# Designing a minibinder against Ycf48

The target is a bacterial protein containing a Ycf48/Hcf136-like domain, named for a photosystem II assembly factor.

Target sequence: MPDAPNDFAAGAGGTILYYNPTSWTAQTSGTTNDLFFVRALSATNVYALGAAGTALQYDGTKWTPLQTSGITVALRAAGVVITETGAISDVFVVGDGGAIFHSSDGVRWSQEASGTGNNLFGVAAVSASDVFAVGALGTILHYDGREWSKQR

The site is largely a hydrophobic surface of strands, including Phe121, Val123, Ala124, Phe132, Val134 and Ile140, with charged Arg39 and Arg152 also within the binder's reach.

The starting minibinder has 93 residues: RLNLSLDEILDEMKEIARRNPANPRVAIVKDREEAEEIYDSIVEALEEEGVDFEESKNGTVVAFTPKGEAVLAQLERDPAGDDLSIVLNVTFA

In silico complex, binder last:
Amino acid sequence: MPDAPNDFAAGAGGTILYYNPTSWTAQTSGTTNDLFFVRALSATNVYALGAAGTALQYDGTKWTPLQTSGITVALRAAGVVITETGAISDVFVVGDGGAIFHSSDGVRWSQEASGTGNNLFGVAAVSASDVFAVGALGTILHYDGREWSKQR
Amino acid sequence: RLNLSLDEILDEMKEIARRNPANPRVAIVKDREEAEEIYDSIVEALEEEGVDFEESKNGTVVAFTPKGEAVLAQLERDPAGDDLSIVLNVTFA
Repeated sequence: MPDAPNDFAAGAGGTILYYNPTSWTAQTSGTTNDLFFVRALSATNVYALGAAGTALQYDGTKWTPLQTSGITVALRAAGVVITETGAISDVFVVGDGGAIFHSSDGVRWSQEASGTGNNLFGVAAVSASDVFAVGALGTILHYDGREWSKQR
Repeated sequence: RLNLSLDEILDEMKEIARRNPANPRVAIVKDREEAEEIYDSIVEALEEEGVDFEESKNGTVVAFTPKGEAVLAQLERDPAGDDLSIVLNVTFA
């Protein structure tokens, strides 16, 4: 049976589905914007991302917008840094127009200059100083803990 | 023993990914020995086939396949698991 942390699906019109072991049931996301990405870190910490700067977090009870005010571009993927103790230390979110947002506490978010206007659609965070992002036109970016640089 | 081609390895990962209800573009391999073996096979296939890739010392490789698809393969800790719970995450973007 699927593990509870992996039992979320997200889609068009703000749809979020949660799988209990017998069926998928809908959850209220609080948005009608299309959702493109969902990642469950635990049953009480799930991220969802989508159109028009939509970023949501599930705390085990409800979905709430992340405090990423001013974001208007579509968000496509999130990468998380998992420490040796299993804790989440950093989260990176990437999206259209080369957008990159970073939080080291899960609450406060800052935009980081990616050096590209190309849309970004994947991110893998190895550590807070070793993150890869990928995007359109063969773009690969790397974060060294201080700045992003284009690798391709 | 003959190495699998990059396409063969990635096709297997895509089959695993299609069974992931949260994200059908993400394959997760939870058995540590299998995860590390597959990761090494991906890197070896990229090298043997001359595919440009970026690699971290900490178990991450990123490449665009010859067909133009982005692949991010990462050995990462399972946040719900023990300290020794290393899994392979292969994301097709």

All structures and binding outcomes here come from computation, and none has been measured. Each design adds one binder mutation to the incumbent, the best design so far.

## Leucine in place of Phe53

Binder Phe53 sits in a loop and only grazes target Arg152. With leucine, the design ranks far worse. No reliable pose emerges, and so faint an original contact does not explain the loss.

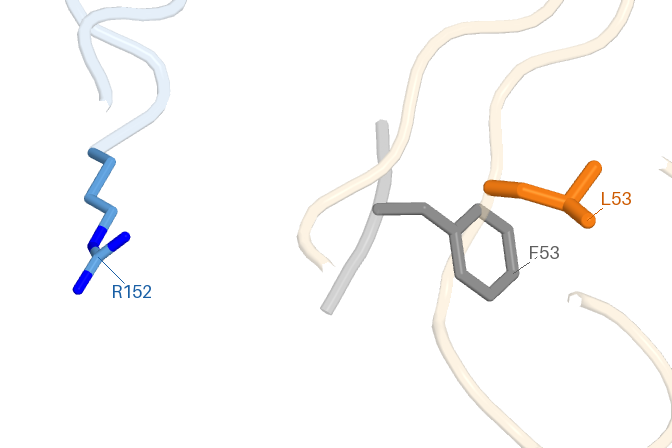
Leucine in place of Phe53 near target Arg152, with the old side chain gray, the new one orange and target residues blue. Each close-up shows one of several predicted models, with close polar atoms joined by dashes; the discussion ignores those that don't recur across predictions.

## Methionine in place of Glu55

Glu55, in the same loop, has no lasting contact with the target. The methionine design is a poorer predicted binder. Methionine finds no partner either, while binder Thr60 leaves target Val126 and binder Gln74 loses its hydrogen bond, suggesting an indirect effect.

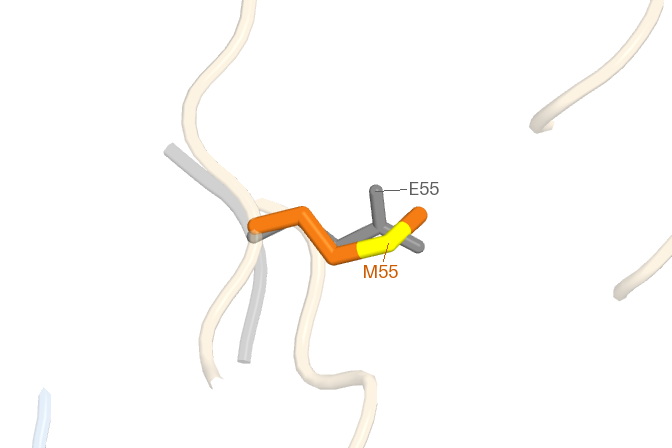
Methionine in place of Glu55, with no target residue close enough to draw.

## Glutamate in place of Gln74

From the binder's third strand, Gln74 hydrogen-bonds to the backbone of target Ala125. Glutamate is predicted to destabilize the complex. The pose shifts, and the new side chain rests against target Ala124 without that bond. A likely reason is that glutamine's amide can donate a hydrogen bond, whereas a charged carboxylate cannot.

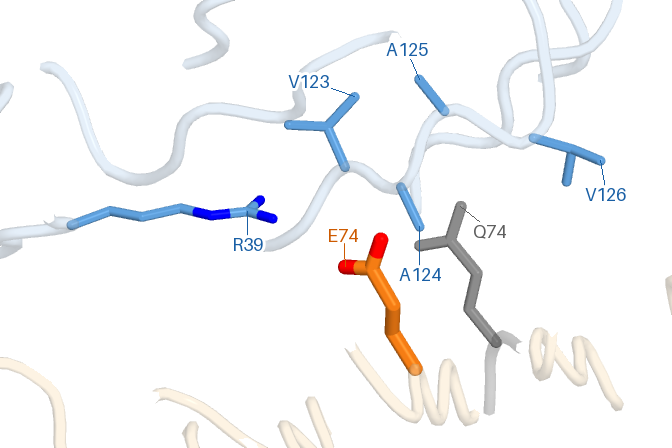
Glutamate in place of Gln74, with target Arg39 and Val123 through Val126.

## Tyrosine in place of Ala22

Binder loop residue Ala22 brushes target Phe8 and Val38. The design with tyrosine ranks worse. The ring lies against target Ala40 instead, and its bulk may keep the loop from settling close.

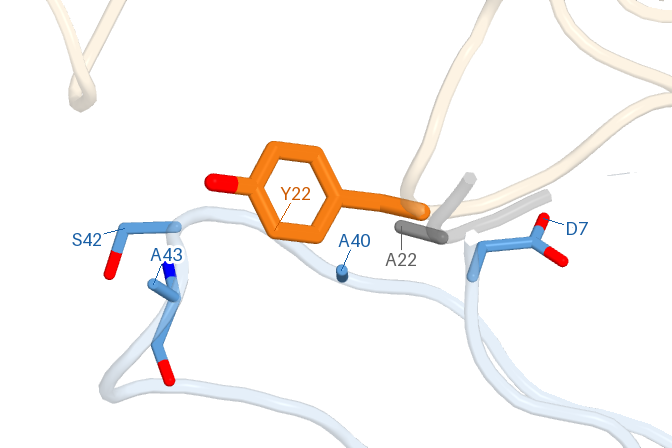
Tyrosine in place of Ala22 near target Asp7, Ala40, Ser42 and Ala43, with the old binder overlaid on the new pose.

## Leucine in place of Ala93

Ala93, the binder's last residue, rests on target Phe121. Leucine here is expected to make a much weaker binder. It keeps Phe121 and also reaches target Gly122 and Val134, so the extra contact may reflect crowding.

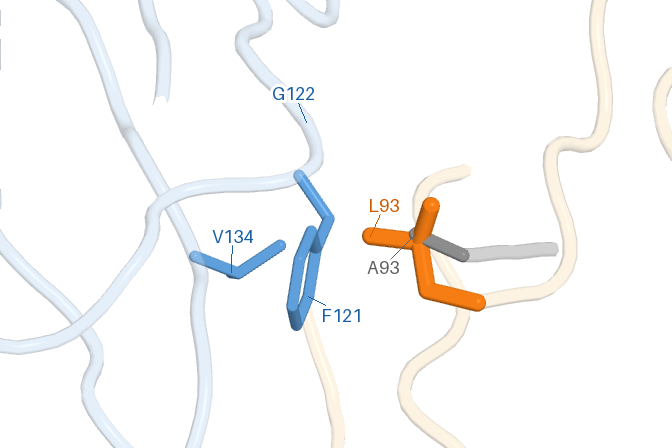
Leucine in place of Ala93, with target Phe121, Gly122 and Val134.

## Arginine in place of Ala70

In a binder loop, Ala70 sits against target Val134. Arginine is predicted to destabilize the complex greatly. The pose becomes uncertain, plausibly because a long, charged side chain fits badly on this nonpolar patch.

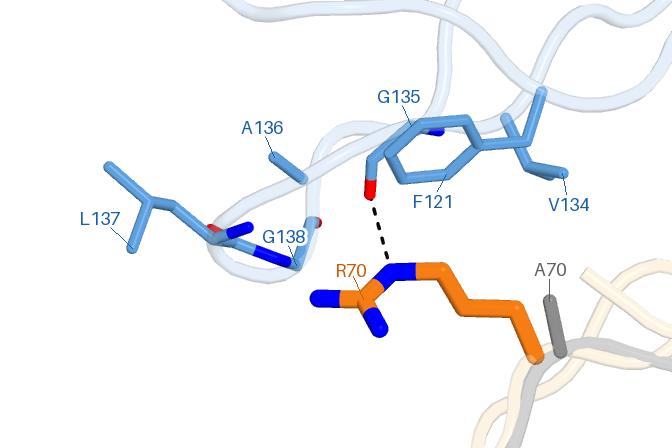
Arginine in place of Ala70, with target Phe121 and Val134 through Gly138.

## Leucine in place of Val62

Val62, on the binder's second strand, contacts target Phe132 and Ile140. The leucine design is a far poorer predicted binder and has no dependable pose. Both residues are hydrophobic, so shape may matter: valine is shorter, and its beta-branching suits a strand.

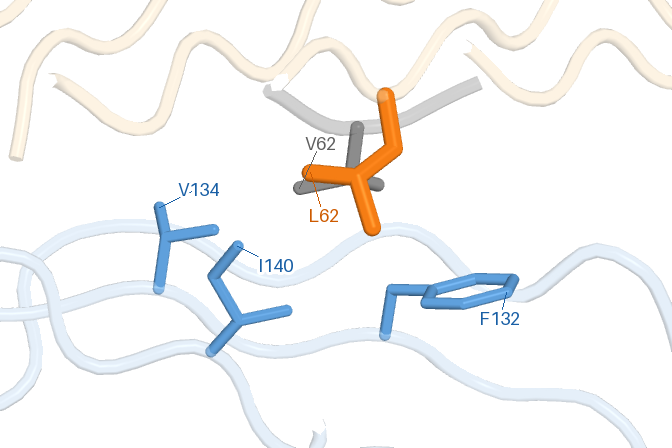
Leucine in place of Val62, with target Phe132, Val134 and Ile140.

## Glutamate in place of Asp52

Binder loop residue Asp52 lies against target Arg152. With glutamate the ranking is about level, and the incumbent stays. That contact lapses while binder Leu72 gains target Gly122, so the aspartate contact appears dispensable.

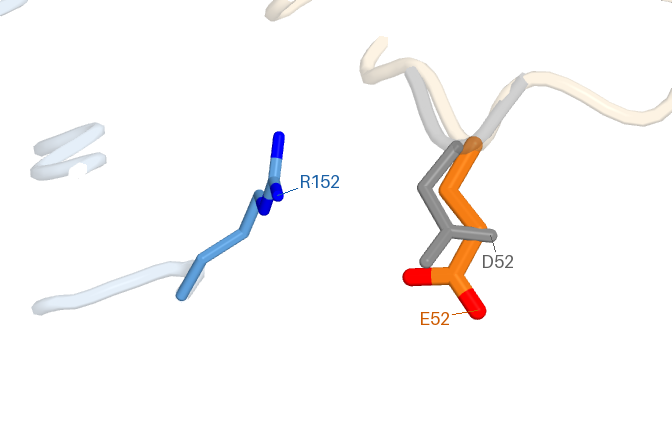
Glutamate in place of Asp52, near target Arg152.

## Isoleucine in place of Phe53

This mutation returns to binder Phe53 and its light touch on target Arg152. The design ranks far worse. Isoleucine holds no persistent target contact, and again the interface offers little explanation.

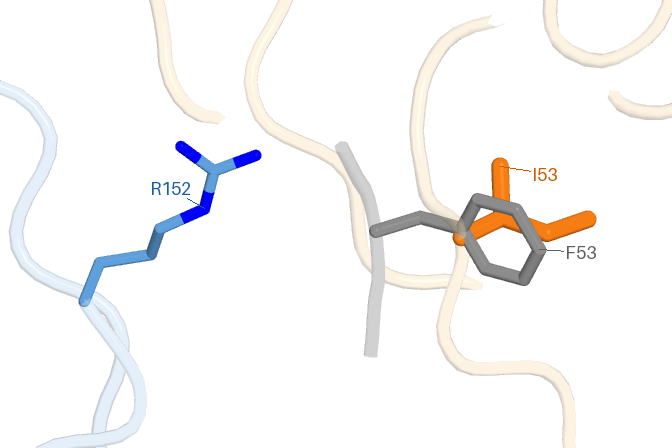
Isoleucine in place of Phe53, near target Arg152.

## Phenylalanine in place of Glu54

Binder Glu54, in the same loop, touches target Phe132, Ile140 and Gln151 and forms a salt bridge with Arg152. Phenylalanine leaves predicted binding essentially unchanged and is not kept. The ring retains the packing without the salt bridge, so hydrophobic contact may compensate for the lost charge pair.

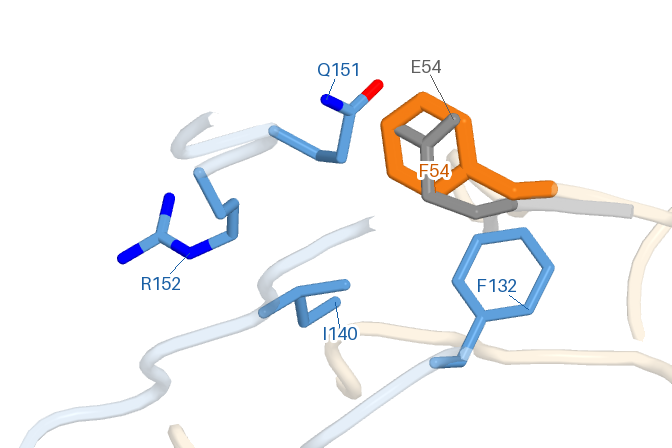
Phenylalanine in place of Glu54, with target Phe132, Ile140, Gln151 and Arg152.

## Glycine in place of Leu84

Binder loop residue Leu84 makes no sustained target contact. The glycine design is a better predicted binder and becomes the incumbent.

Glycine does not engage the target either, but another loop does. Binder Pro21 now touches target Ala9 and forms a backbone hydrogen bond with Ala10, while binder Ala22 forms one with target Val38. Removing bulk or adding flexibility may let the binder settle more closely.

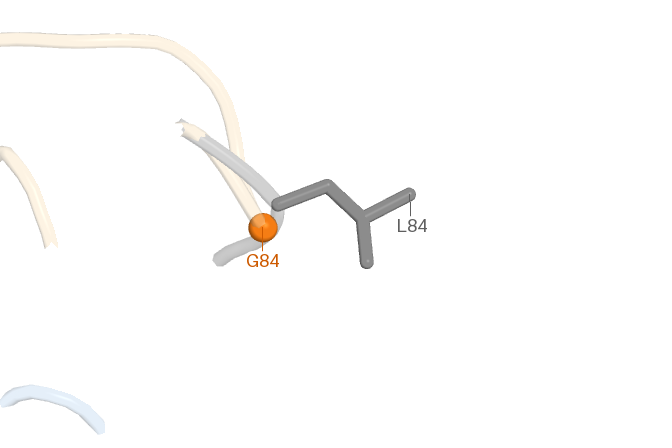
Glycine in place of Leu84, with the old binder overlaid on the new pose and no target residue close enough to draw.

## Valine in place of Thr65

Thr65, just past the binder's second strand, has no regular target partner. Valine is predicted to stabilize the complex, and joins Gly84 in the incumbent.

Exchanging a hydroxyl for a methyl plausibly suits the nonpolar surface of target Gly138 and Ile140, where valine now sits. Neighboring contacts rearrange: binder Val61 gains target Ala124 and Val126, and binder Lys57 replaces Ser56 in hydrogen-bonding to target Asp130. Binder Thr60 and Val62 release target Val126 and Phe132, respectively.

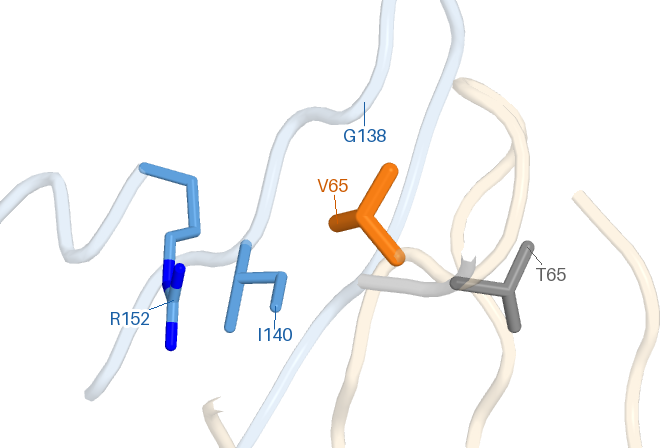
Valine in place of Thr65, with target Gly138, Ile140 and Arg152.

## Asparagine in place of Phe53

Binder Phe53 still just skims target Arg152. The asparagine design ranks about the same and is not adopted. Asparagine has no stable target contact; binder Val65 gains target Arg152, and binder Glu76 loses target Ile82. An aromatic ring thus seems unnecessary. Asparagine may suit this loop better than leucine or isoleucine, although those were tested on an earlier incumbent.

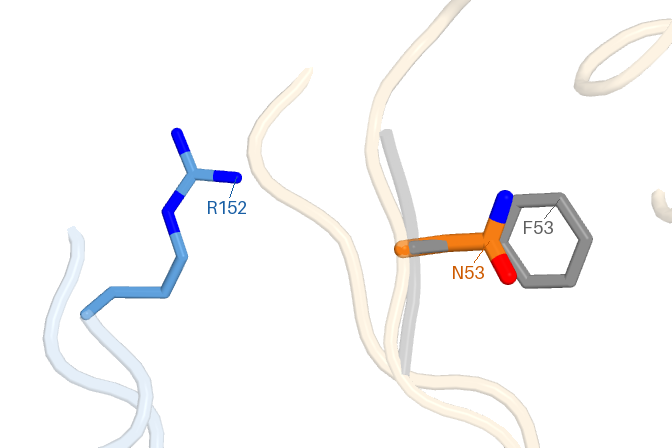
Asparagine in place of Phe53, near target Arg152.

## Leucine in place of Phe64

In the incumbent, Phe64 on the binder's second strand makes only glancing contact with target Ile140. Leucine is expected to give a weaker binder. It meets target Gly138 and Arg152, while binder Ser56, Thr60 and Val62 regain their earlier contacts. Binder Val61 loses target Ala124, and binder Lys57 its hydrogen bond, suggesting that the strand slips back toward its former arrangement.

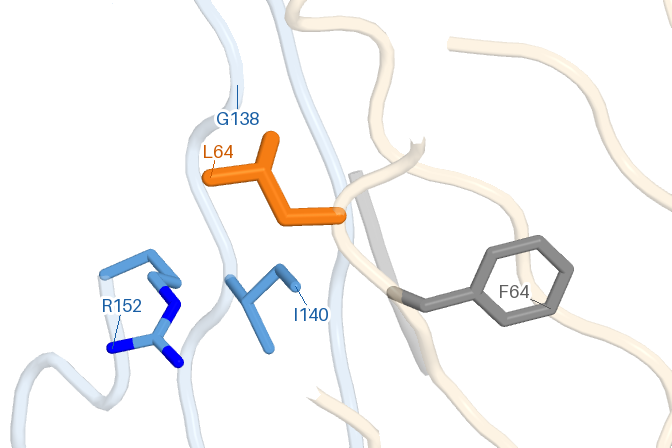
Leucine in place of Phe64, with target Gly138, Ile140 and Arg152.

## Tyrosine in place of Phe64

This mutation adds a hydroxyl to the same binder ring at the edge of target Ile140. The design ranks far worse. Tyrosine also meets target Gly138 and Arg152, the pose moves, and binder Pro21 and Ala22 lose their backbone hydrogen bonds. Since both replacements restore older contacts, phenylalanine may help hold the strand in position.

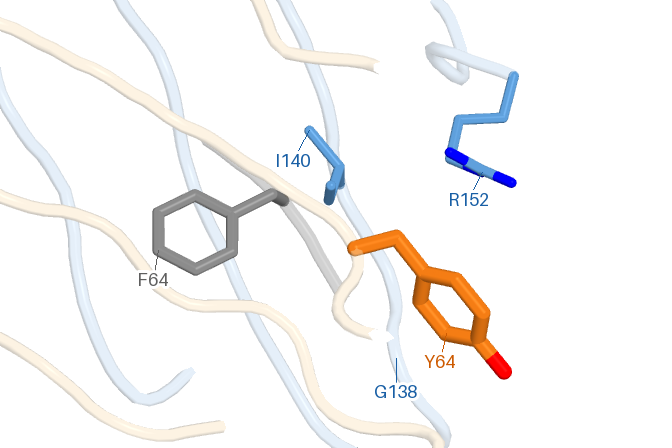
Tyrosine in place of Phe64, with target Gly138, Ile140 and Arg152.

## Aspartate in place of Ala80

Binder loop residue Ala80 forms a backbone hydrogen bond with target Leu41. Predicted binding hardly changes with aspartate, so the incumbent stands. Aspartate touches target Ser42 instead, and binder Pro21 loses its bond to target Ala10. The contacts do not explain why these losses are tolerated.

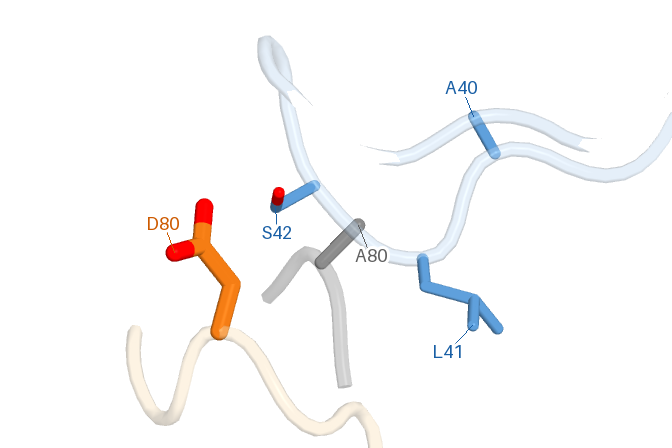
Aspartate in place of Ala80, with target Ala40, Leu41 and Ser42.

## The best design

The best design carries glycine in place of Leu84 and valine in place of Thr65. It is a far better predicted binder than the start, with a confidently modelled interface.

Its sequence: RLNLSLDEILDEMKEIARRNPANPRVAIVKDREEAEEIYDSIVEALEEEGVDFEESKNGTVVAFVPKGEAVLAQLERDPAGDDGSIVLNVTFA

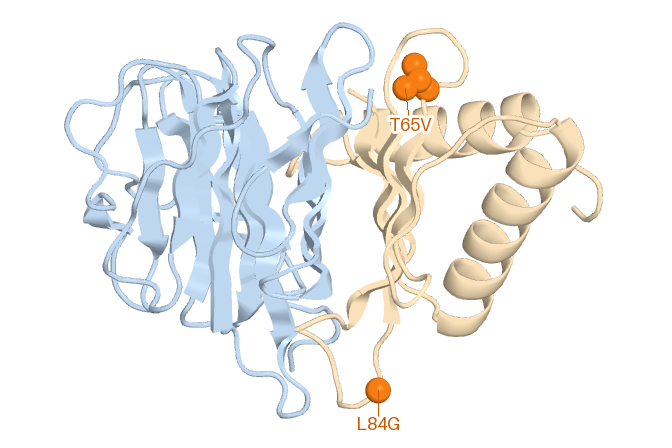
The whole final complex, with the target pale blue, the binder pale orange and side chains that differ from the start as orange spheres.

## What this target wants from a binder

The predictions favor close nonpolar packing on the target's strands. Binder Val61 covers target Ala124, Val126 and Phe132, and binder Leu72 spans target Gly122 through Ala124 and Val134. Binder Val65 supplies a compact hydrophobic group at target Gly138 and Ile140. Alanine suits binder positions 22, 70 and 93, where each larger replacement ranks lower.

Around this core, the models favor binder Gln74's neutral amide at target Ala125. Backbone hydrogen bonds join binder Pro21, Ala22, Gly68 and Ala80 to target Ala10, Val38, Gly138 and Leu41, respectively. Binder Glu76 pairs with target Arg39 and binder Glu54 with target Arg152, though phenylalanine serves about equally at position 54.

Binder residues with little direct contact matter too. The predictions favor glycine at 84 and retaining Glu55, Val62 and Phe64. They argue against leucine or isoleucine at 53, a negative charge at 74, and extra bulk where the binder already fits closely.